# Mutations in a minibinder against HipA N-terminal subdomain 1

The target was a bacterial HipA N-terminal subdomain 1 domain-containing protein.

Target sequence: MKNGKFNTNDVKHTCENKLSIKFRNTKECNGWVIFNNVKLSRVTVPLGRKPIPPKTYKNMANQLHLTVDEFDDLLECPLTADKYFKLLRGRGVVK

Starting minibinder sequence: MSAFYEKILRKVRTDPEFKRKAKKALRLALGIDDPEEYEGVSDQALAFEIYQLFGIDPEKAVKALAKAAGVSEKEVEKFMKAVLQ

Modelled complex:
């Protein structure tokens, strides 16, 4: 788990750039993973540029239907959007 | 996924009134103002939202789900106990 390498802004930008998530800013940034006009998962990212506690990091990974190691890969590059949706399809999240 | 998630997912898929009320319960529990927040959500995502709420704030989840589903909090708690066993 590489929660110490990434802050909340890193997660937000990765979600926006790789997964095309559009965040709404209230108390926290909330956004939906959308595929073929279906909302598949909601992710919550704390506002600002804050360190991410281990529990929060794991929760965000779980929100994206990822293991912590897969979430590390999403943030570090090797997990592409195409691979992400293939993982979700294999897990029955999307058809 | 846990057996509890699978039971929630089955309920979402087989009970349209529960599905509709669960969307309201989630908005109530999470303090979400947009009445359309959960429109267009997959059954899997809705079930996961319910599952996660029980893990984060089970008391709030029980109250919101009971109110939205029109059942007692005791009935919701019995469901949770059955899954956790």
């Amino acid at each position: 788990m590489k929660n110490g390498k990434f802050n909340t802004n890193d997660v937000k930008h990765t979600c926006e750039n790789k997964l095309s998530i559009k965040f709404r800013n209230t108390k926290e940034c909330n956004g939906w993973v959308i595929f073929n006009n279906v909302k598949l998962s909601r992710v919550t990212v704390p506002l600002g540029r804050k360190p991410i506690p281990p529990k929060t990091y794991k929760n965000m990974a779980n929100q994206l239907h990822l293991t912590v190691d897969e979430f590390d890969d999403l943030l570090e590059c090797p997990l592409t959007a195409d691979k992400y949706f293939k993982l979700l399809r294999g897990r029955g999240v999307v058809k | 996924m846990s057996a509890f998630y699978e039971k929630i997912l089955r309920k979402v898929r087989t009970d349209p009134e529960f599905k509709r009320k669960a969307k309201k319960a989630l908005r109530l529990a999470l303090g979400i103002d947009d009445p359309e927040e959960y429109e267009g959500v997959s059954d899997q995502a809705l079930a996961f939202e319910i599952y996660q709420l029980f893990g984060i704030d089970p008391e709030k989840a029980v109250k919101a789900l009971a109110k939205a589903a029109g059942v007692s909090e005791k009935e919701v708690e019995k469901f949770m106990k059955a899954v956790l066993q």

All structures and effects on binding described here were predicted by computation, and none was measured.

1. D34P+F48L produced weaker predicted binding than the starting design, which remained the best design so far. Binder D34, in a loop, had formed a salt bridge with target R24, while F48, in helix 3, had rested against target H65. Proline cannot supply that charge, and leucine offers less surface than phenylalanine. The mutant could not be placed reliably on the target, and either mutation may have been responsible.

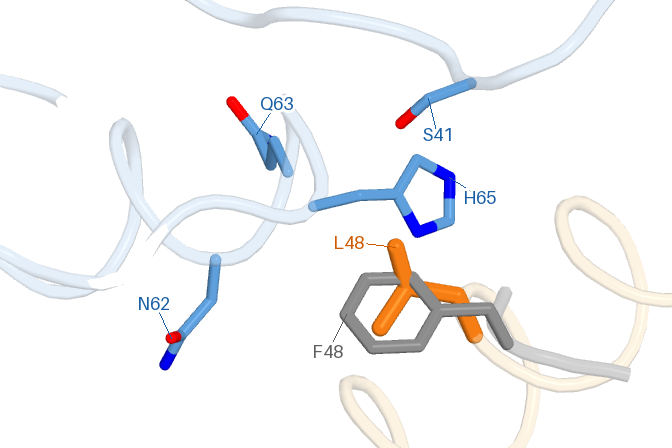
F48L near target S41, N62, Q63 and H65, with the old side chain in gray, the new one in orange and target residues in blue, as in all close-ups. The close-ups each come from a single predicted structure, whose polar contacts are dashed; the text counts only contacts that most of the models share.

2. The binder with V41E+S42E+Q44W was predicted to underperform the starting design by a wide margin, and its binding mode was uncertain. In the binder loop, V41 had lain against target W32 and K39, and S42 had made a main-chain hydrogen bond with that lysine. Binder Q44, in helix 3, had only grazed target G92. Charged groups may have been poorly accommodated so close to the target strand, although the bulky tryptophan could also have interfered.

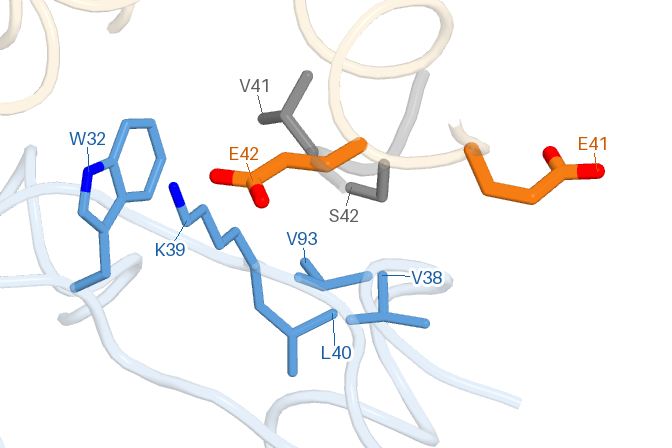
V41E and S42E, laid onto the earlier design's pose, near target W32, V38, K39, L40 and V93.

3. With Q52L, predicted affinity improved over the starting design. The glutamine, in binder helix 3, had made only marginal contact with N59 and Q63 on a target helix, whereas leucine settled against Q63. Polar side chains such as glutamine have methylene groups that can support nonpolar contact, and leucine probably made use of these. Q52L was carried forward.

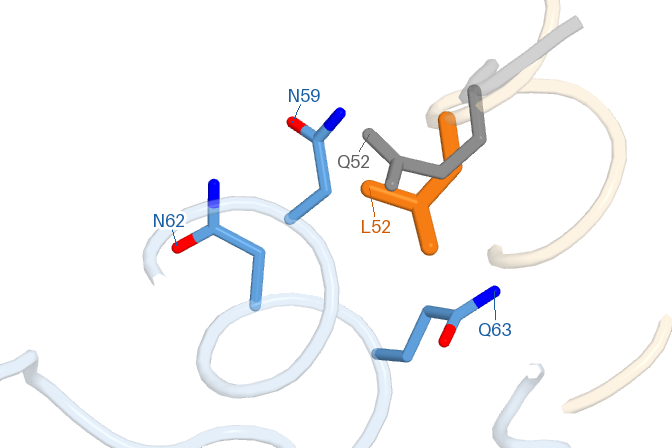
Q52L beside target N59, N62 and Q63.

4. L30W+Q44H+F48M gave tighter predicted binding than the best design so far. Binder H44 lay against target V93, which glutamine had only brushed. M48 retained contact with target N62 but gave up those that F48 had made with Q63 and H65. W30, in binder helix 2, remained at the fringe of target R42, like the leucine before it. In the binder loop, Y38 gained contact with target R42, while S42 met target L40 and added a hydrogen bond to the K39 backbone. The binder may have seated itself better as a whole, but no single mutation could be credited. All three were kept.

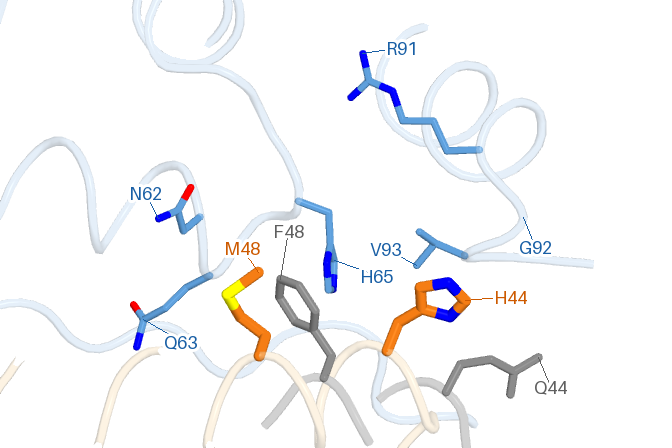
F48M and Q44H among target N62, Q63, H65, R91, G92 and V93.

5. The binder with G40F+S42A was predicted to outbind the best design so far. Both loop positions preserved their main-chain hydrogen bonds with target K39. A42 still touched target L40, although the extra hydrogen bond made by serine was gone. Elsewhere, binder E36 gained a backbone hydrogen bond to target K39, and H44 reached target G92. Replacing a flexible glycine may have steadied the loop, or alanine may have better suited the neighboring leucine. The pair was carried forward.

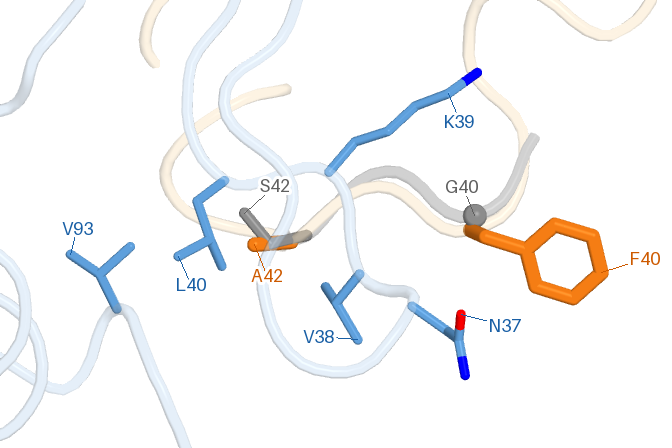
S42A and G40F alongside target N37, V38, K39, L40 and V93.

6. With L52T, predicted affinity diminished relative to the best design so far. Binder L52 had by now been lying against both N59 and Q63 of the target, and threonine maintained contact with neither. Its short, β-branched side chain probably could not span the gap between the helices, and it is also less favorable in a helix. Leucine stayed.

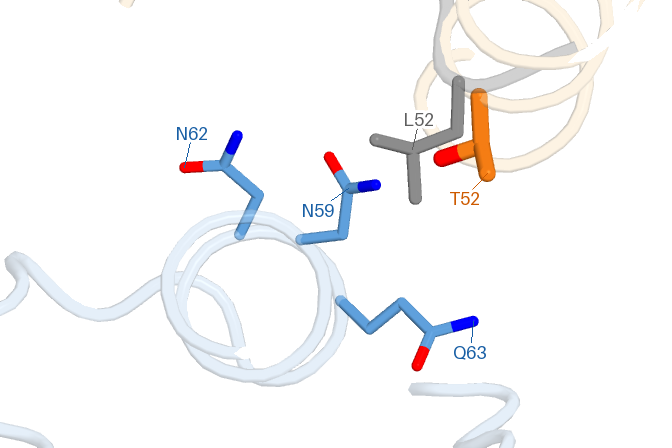
L52T opposite target N59, N62 and Q63.

7. F40D+M48S produced much weaker predicted binding and was discarded. Binder D40 preserved the main-chain bond with target K39, but S48 only skimmed target N62, Q63 and H65, where methionine had made firm contact with N62. Binder Y38 also lost contact with target R42. The small serine probably left a space unfilled, though its effect could not be separated from that of the new charge at position 40.

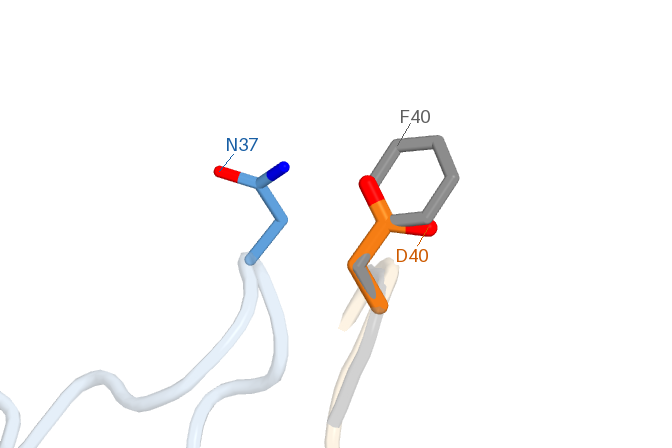
F40D near target N37.

8. The binder with E39K+F40V fell short of the best design so far in predicted binding. Binder E39 had made slight contact with target K39, and its lysine replacement had no lasting partner. V40 kept the main-chain bond and added contact with target V38. However, binder E36 lost its hydrogen bond to target K39, and binder E37 and Y38 lost their salt bridge and packing, respectively, with target R42. A positive charge near these basic target residues may have unsettled the loop, though valine could have contributed. Neither mutation was kept.

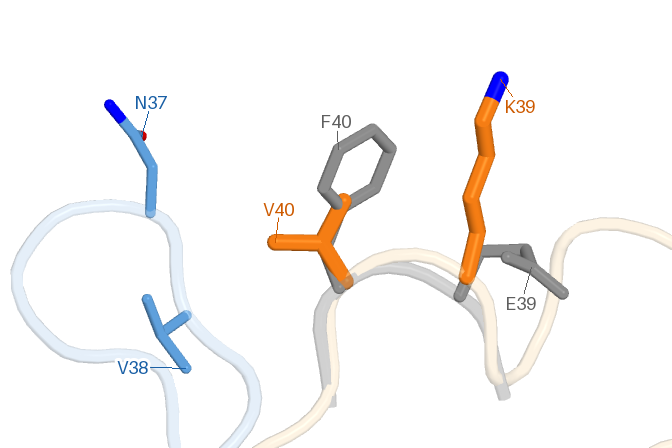
F40V and E39K near target N37 and V38.

9. With E39Q+E49T, predicted affinity dropped sharply, and no dependable arrangement of the complex emerged. Each mutation removed a negative charge from the binder. E39 had been peripheral, whereas E49, in helix 3, had both lain against target R42 and formed a salt bridge with it. Threonine has neither the reach nor the charge for that role, making E49T the likelier cause, although it was not tested alone. Both glutamates stayed.

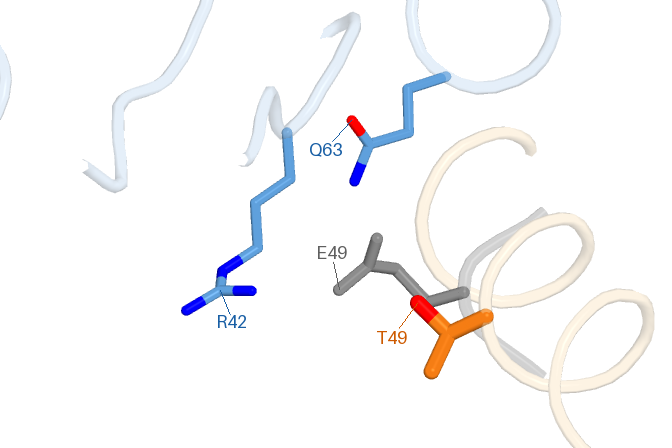
E49T, laid onto the earlier design's pose, with target R42 and Q63.

10. F40M left predicted binding essentially unaltered. Methionine made the same main-chain hydrogen bond with target K39 as phenylalanine had. This binder position evidently engaged the target mainly through its backbone, and an aromatic ring was not required. With no clear gain, F40 was retained.

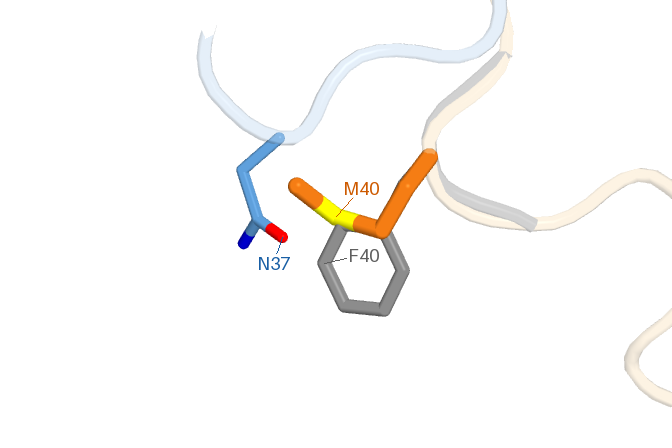
F40M near target N37.

11. The binder with M48F was predicted to underperform the best design so far by a large margin. Methionine had fitted against target N62, and restoring the original phenylalanine left the binder's placement in doubt. Because earlier designs had accommodated F48, the ring was not inherently incompatible with this site. More likely, the intervening mutations had produced a fit that suited a flexible, unbranched side chain. M48 was kept.

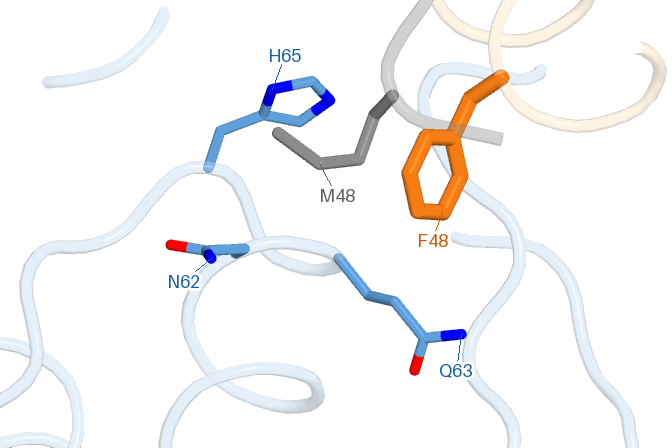
M48F facing target N62, Q63 and H65.

12. With Y38I+E39N+A45F, predicted affinity was greatly diminished, and the complex was poorly defined. Binder Y38 had contacted target W32 and R42, both of which have flat groups suited to an aromatic partner. Binder A45, in helix 3, had sat against target L40, while E39 had only brushed target K39. Loss of the ring at position 38 or crowding at position 45 could each explain the result. None of the mutations was adopted.

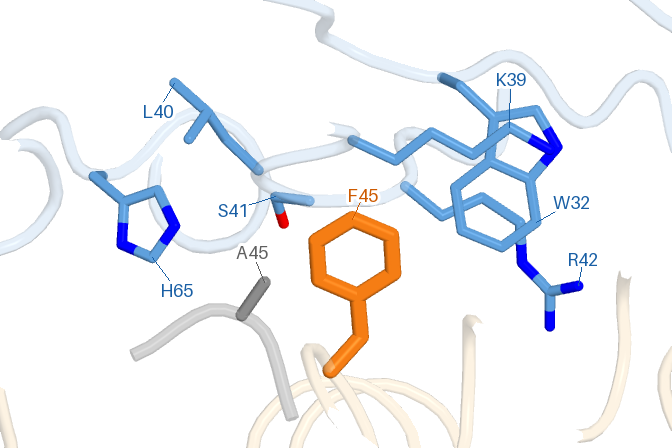
A45F among target W32, K39, L40, S41, R42 and H65.

13. A42S+L52Q+I56G produced far weaker predicted binding and was set aside. Binder S42 added hydrogen bonds to the backbone of target K39 and L40, and Q52 bonded to target Q63 and the N59 backbone. G56 lost the slight contact that isoleucine had made with target N59. Meanwhile, binder E36 lost its bond to target K39, and E37 and Y38 disengaged from target R42. New hydrogen bonds need not repay the cost of stripping water from polar groups, and glycine may also have destabilized helix 3.

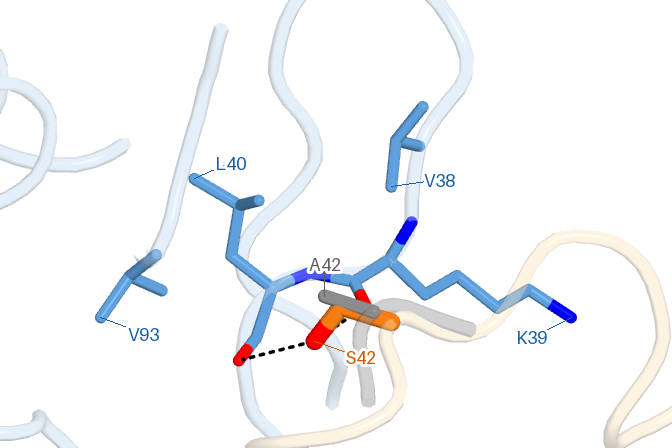
A42S beside target V38, K39, L40 and V93.

14. The binder with Y38F was predicted to outbind the best design so far. Phenylalanine preserved the contacts with target W32 and R42, so the tyrosine hydroxyl appeared dispensable. New hydrogen bonds arose along binder helix 3, from H44 to the backbone of target R91, from E49 to target Q63, and from the G55 backbone to target K55. Binder A45 lost contact with target L40. Removing the hydroxyl may have allowed a small, favorable shift of the binder. Y38F was carried forward.

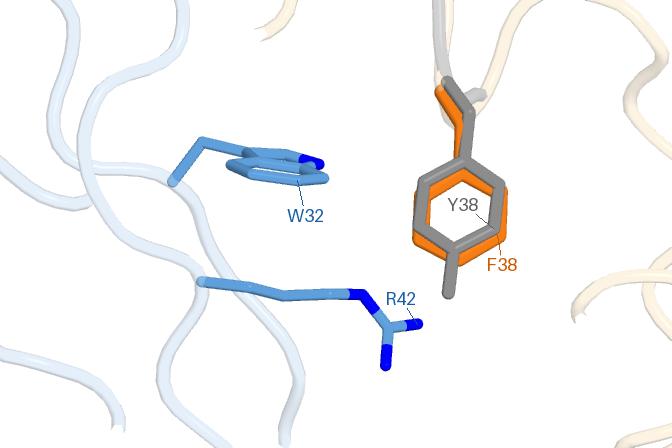
Y38F with target W32 and R42.

15. With E37F+F38I+E49R, predicted affinity fell steeply, and the mutant found no convincing position on the target. Binder E37 had formed salt bridges with target R24 and R42 and hydrogen bonds with W32 and K39, the latter through its backbone. Binder F38 had contacted target W32 and R42, and E49 had paired with R42 and Q63. The mutations thus removed the acidic and aromatic partners of target R42 and put a like charge beside it, a plausible reason for the loss. All were dropped.

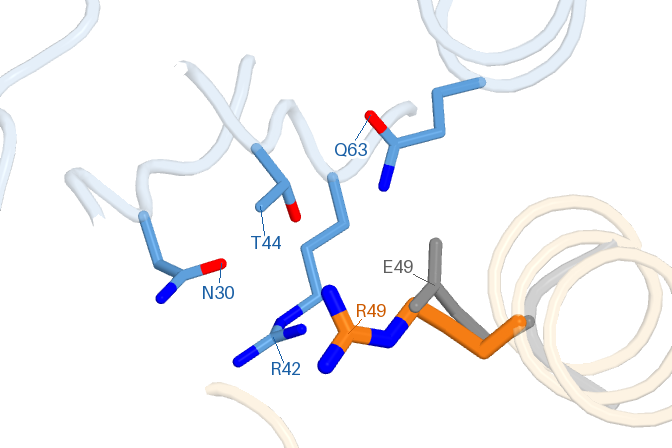
E49R, laid onto the earlier design's pose, near target N30, R42, T44 and Q63.

16. V41A produced weaker predicted binding than the best design so far. Binder V41 had touched both W32 and K39 of the target, whereas alanine reached only W32. Binder A45 gained contact with that tryptophan, but G55 lost its hydrogen bond to target K55. The methyl branches of valine probably filled the space between the indole ring and the lysine more completely. V41 stayed.

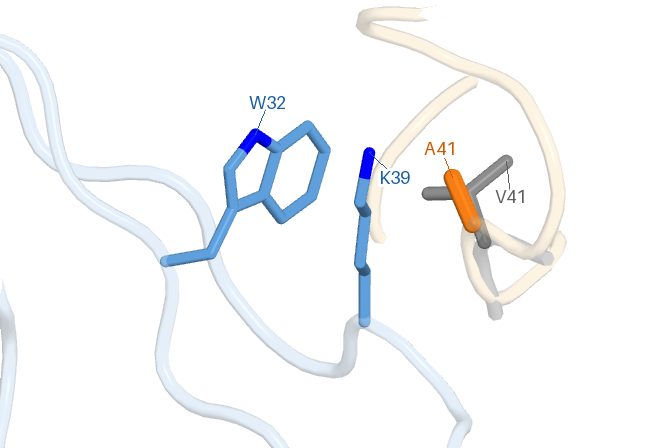
V41A beside target W32 and K39.

17. The binder with E36Y+V41A was predicted to underperform the best design so far by a wide margin. Y36 preserved the backbone bond to target K39, but A41 gave up valine's packing and made a main-chain bond with that lysine, while binder F40 lost its own. Binder E37 rearranged against target W32 and R42, and F38 lost contact with W32. Since V41A alone had cost less, E36Y appeared to add to the loss, perhaps by disturbing the loop or removing a helpful negative charge. Neither was kept.

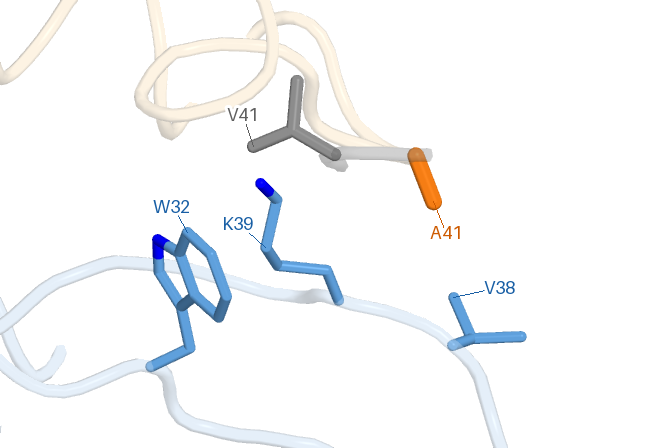
V41A near target W32, V38 and K39.

18. With L84Q, predicted affinity stayed about level with that of the best design so far. Neither leucine nor glutamine at this position, in binder helix 5, made persistent contact with the target, consistent with the lack of effect. The mutation was not adopted.

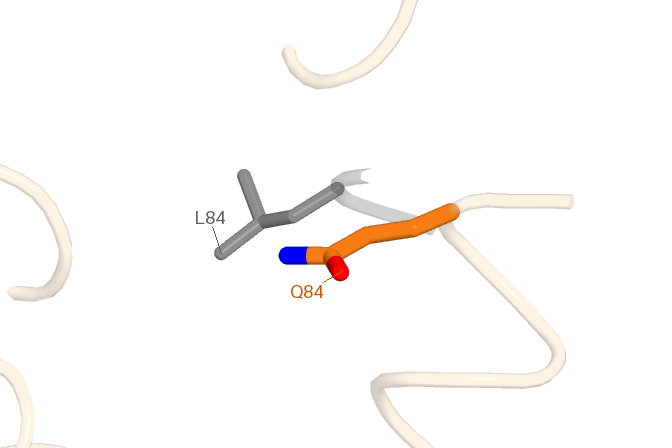
L84Q, with the old binder laid onto the new pose and no target residue close enough to be drawn.

The best design overall was design 14, which carried L30W+Y38F+G40F+S42A+Q44H+F48M+Q52L. Its interface was modelled with confidence, and its predicted binding was far better than that of the starting design.

Final minibinder sequence: MSAFYEKILRKVRTDPEFKRKAKKALRLAWGIDDPEEFEFVADHALAMEIYLLFGIDPEKAVKALAKAAGVSEKEVEKFMKAVLQ

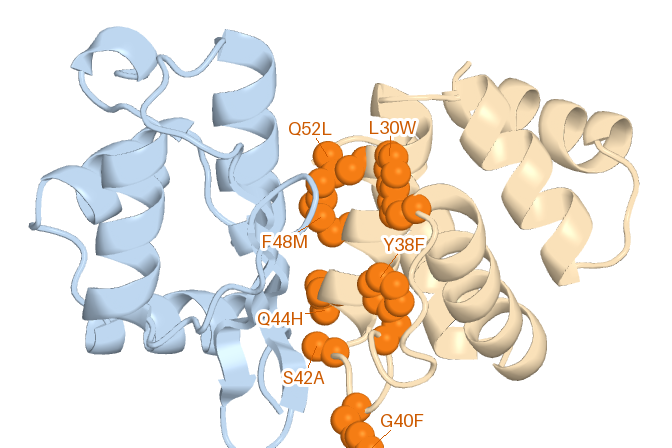
The final complex, with the target in pale blue, the binder in pale orange and the side chains that differ from the start as orange spheres.

The predictions favored a binder loop held against target K39 by backbone hydrogen bonds, with acidic side chains facing the nearby arginines. Binder D34 and E37 paired with target R24, while E37 and E49 paired with R42, although these charges were never changed singly. Against target W32, the preferred residues were phenylalanine at binder position 38 and valine at 41. Position 40 accepted phenylalanine or methionine, and alanine at 42 sat against target L40.

Along binder helix 3, the predictions favored flexible methionine at 48 against target N62 and leucine at 52 against N59 and Q63. Histidine at 44 engaged target R91 to V93, though its own contribution was not isolated.

The clearest changes to avoid were shortening V41 or L52 and returning phenylalanine to position 48 in the improved interface. Combinations that removed the loop's acidic residues, replaced E49 or the ring at 38, or introduced charge at binder positions 40 to 42 were also disfavored. Additional hydrogen bonds did not by themselves ensure better predicted binding, and the better designs combined close nonpolar fit with intact contacts around target R42.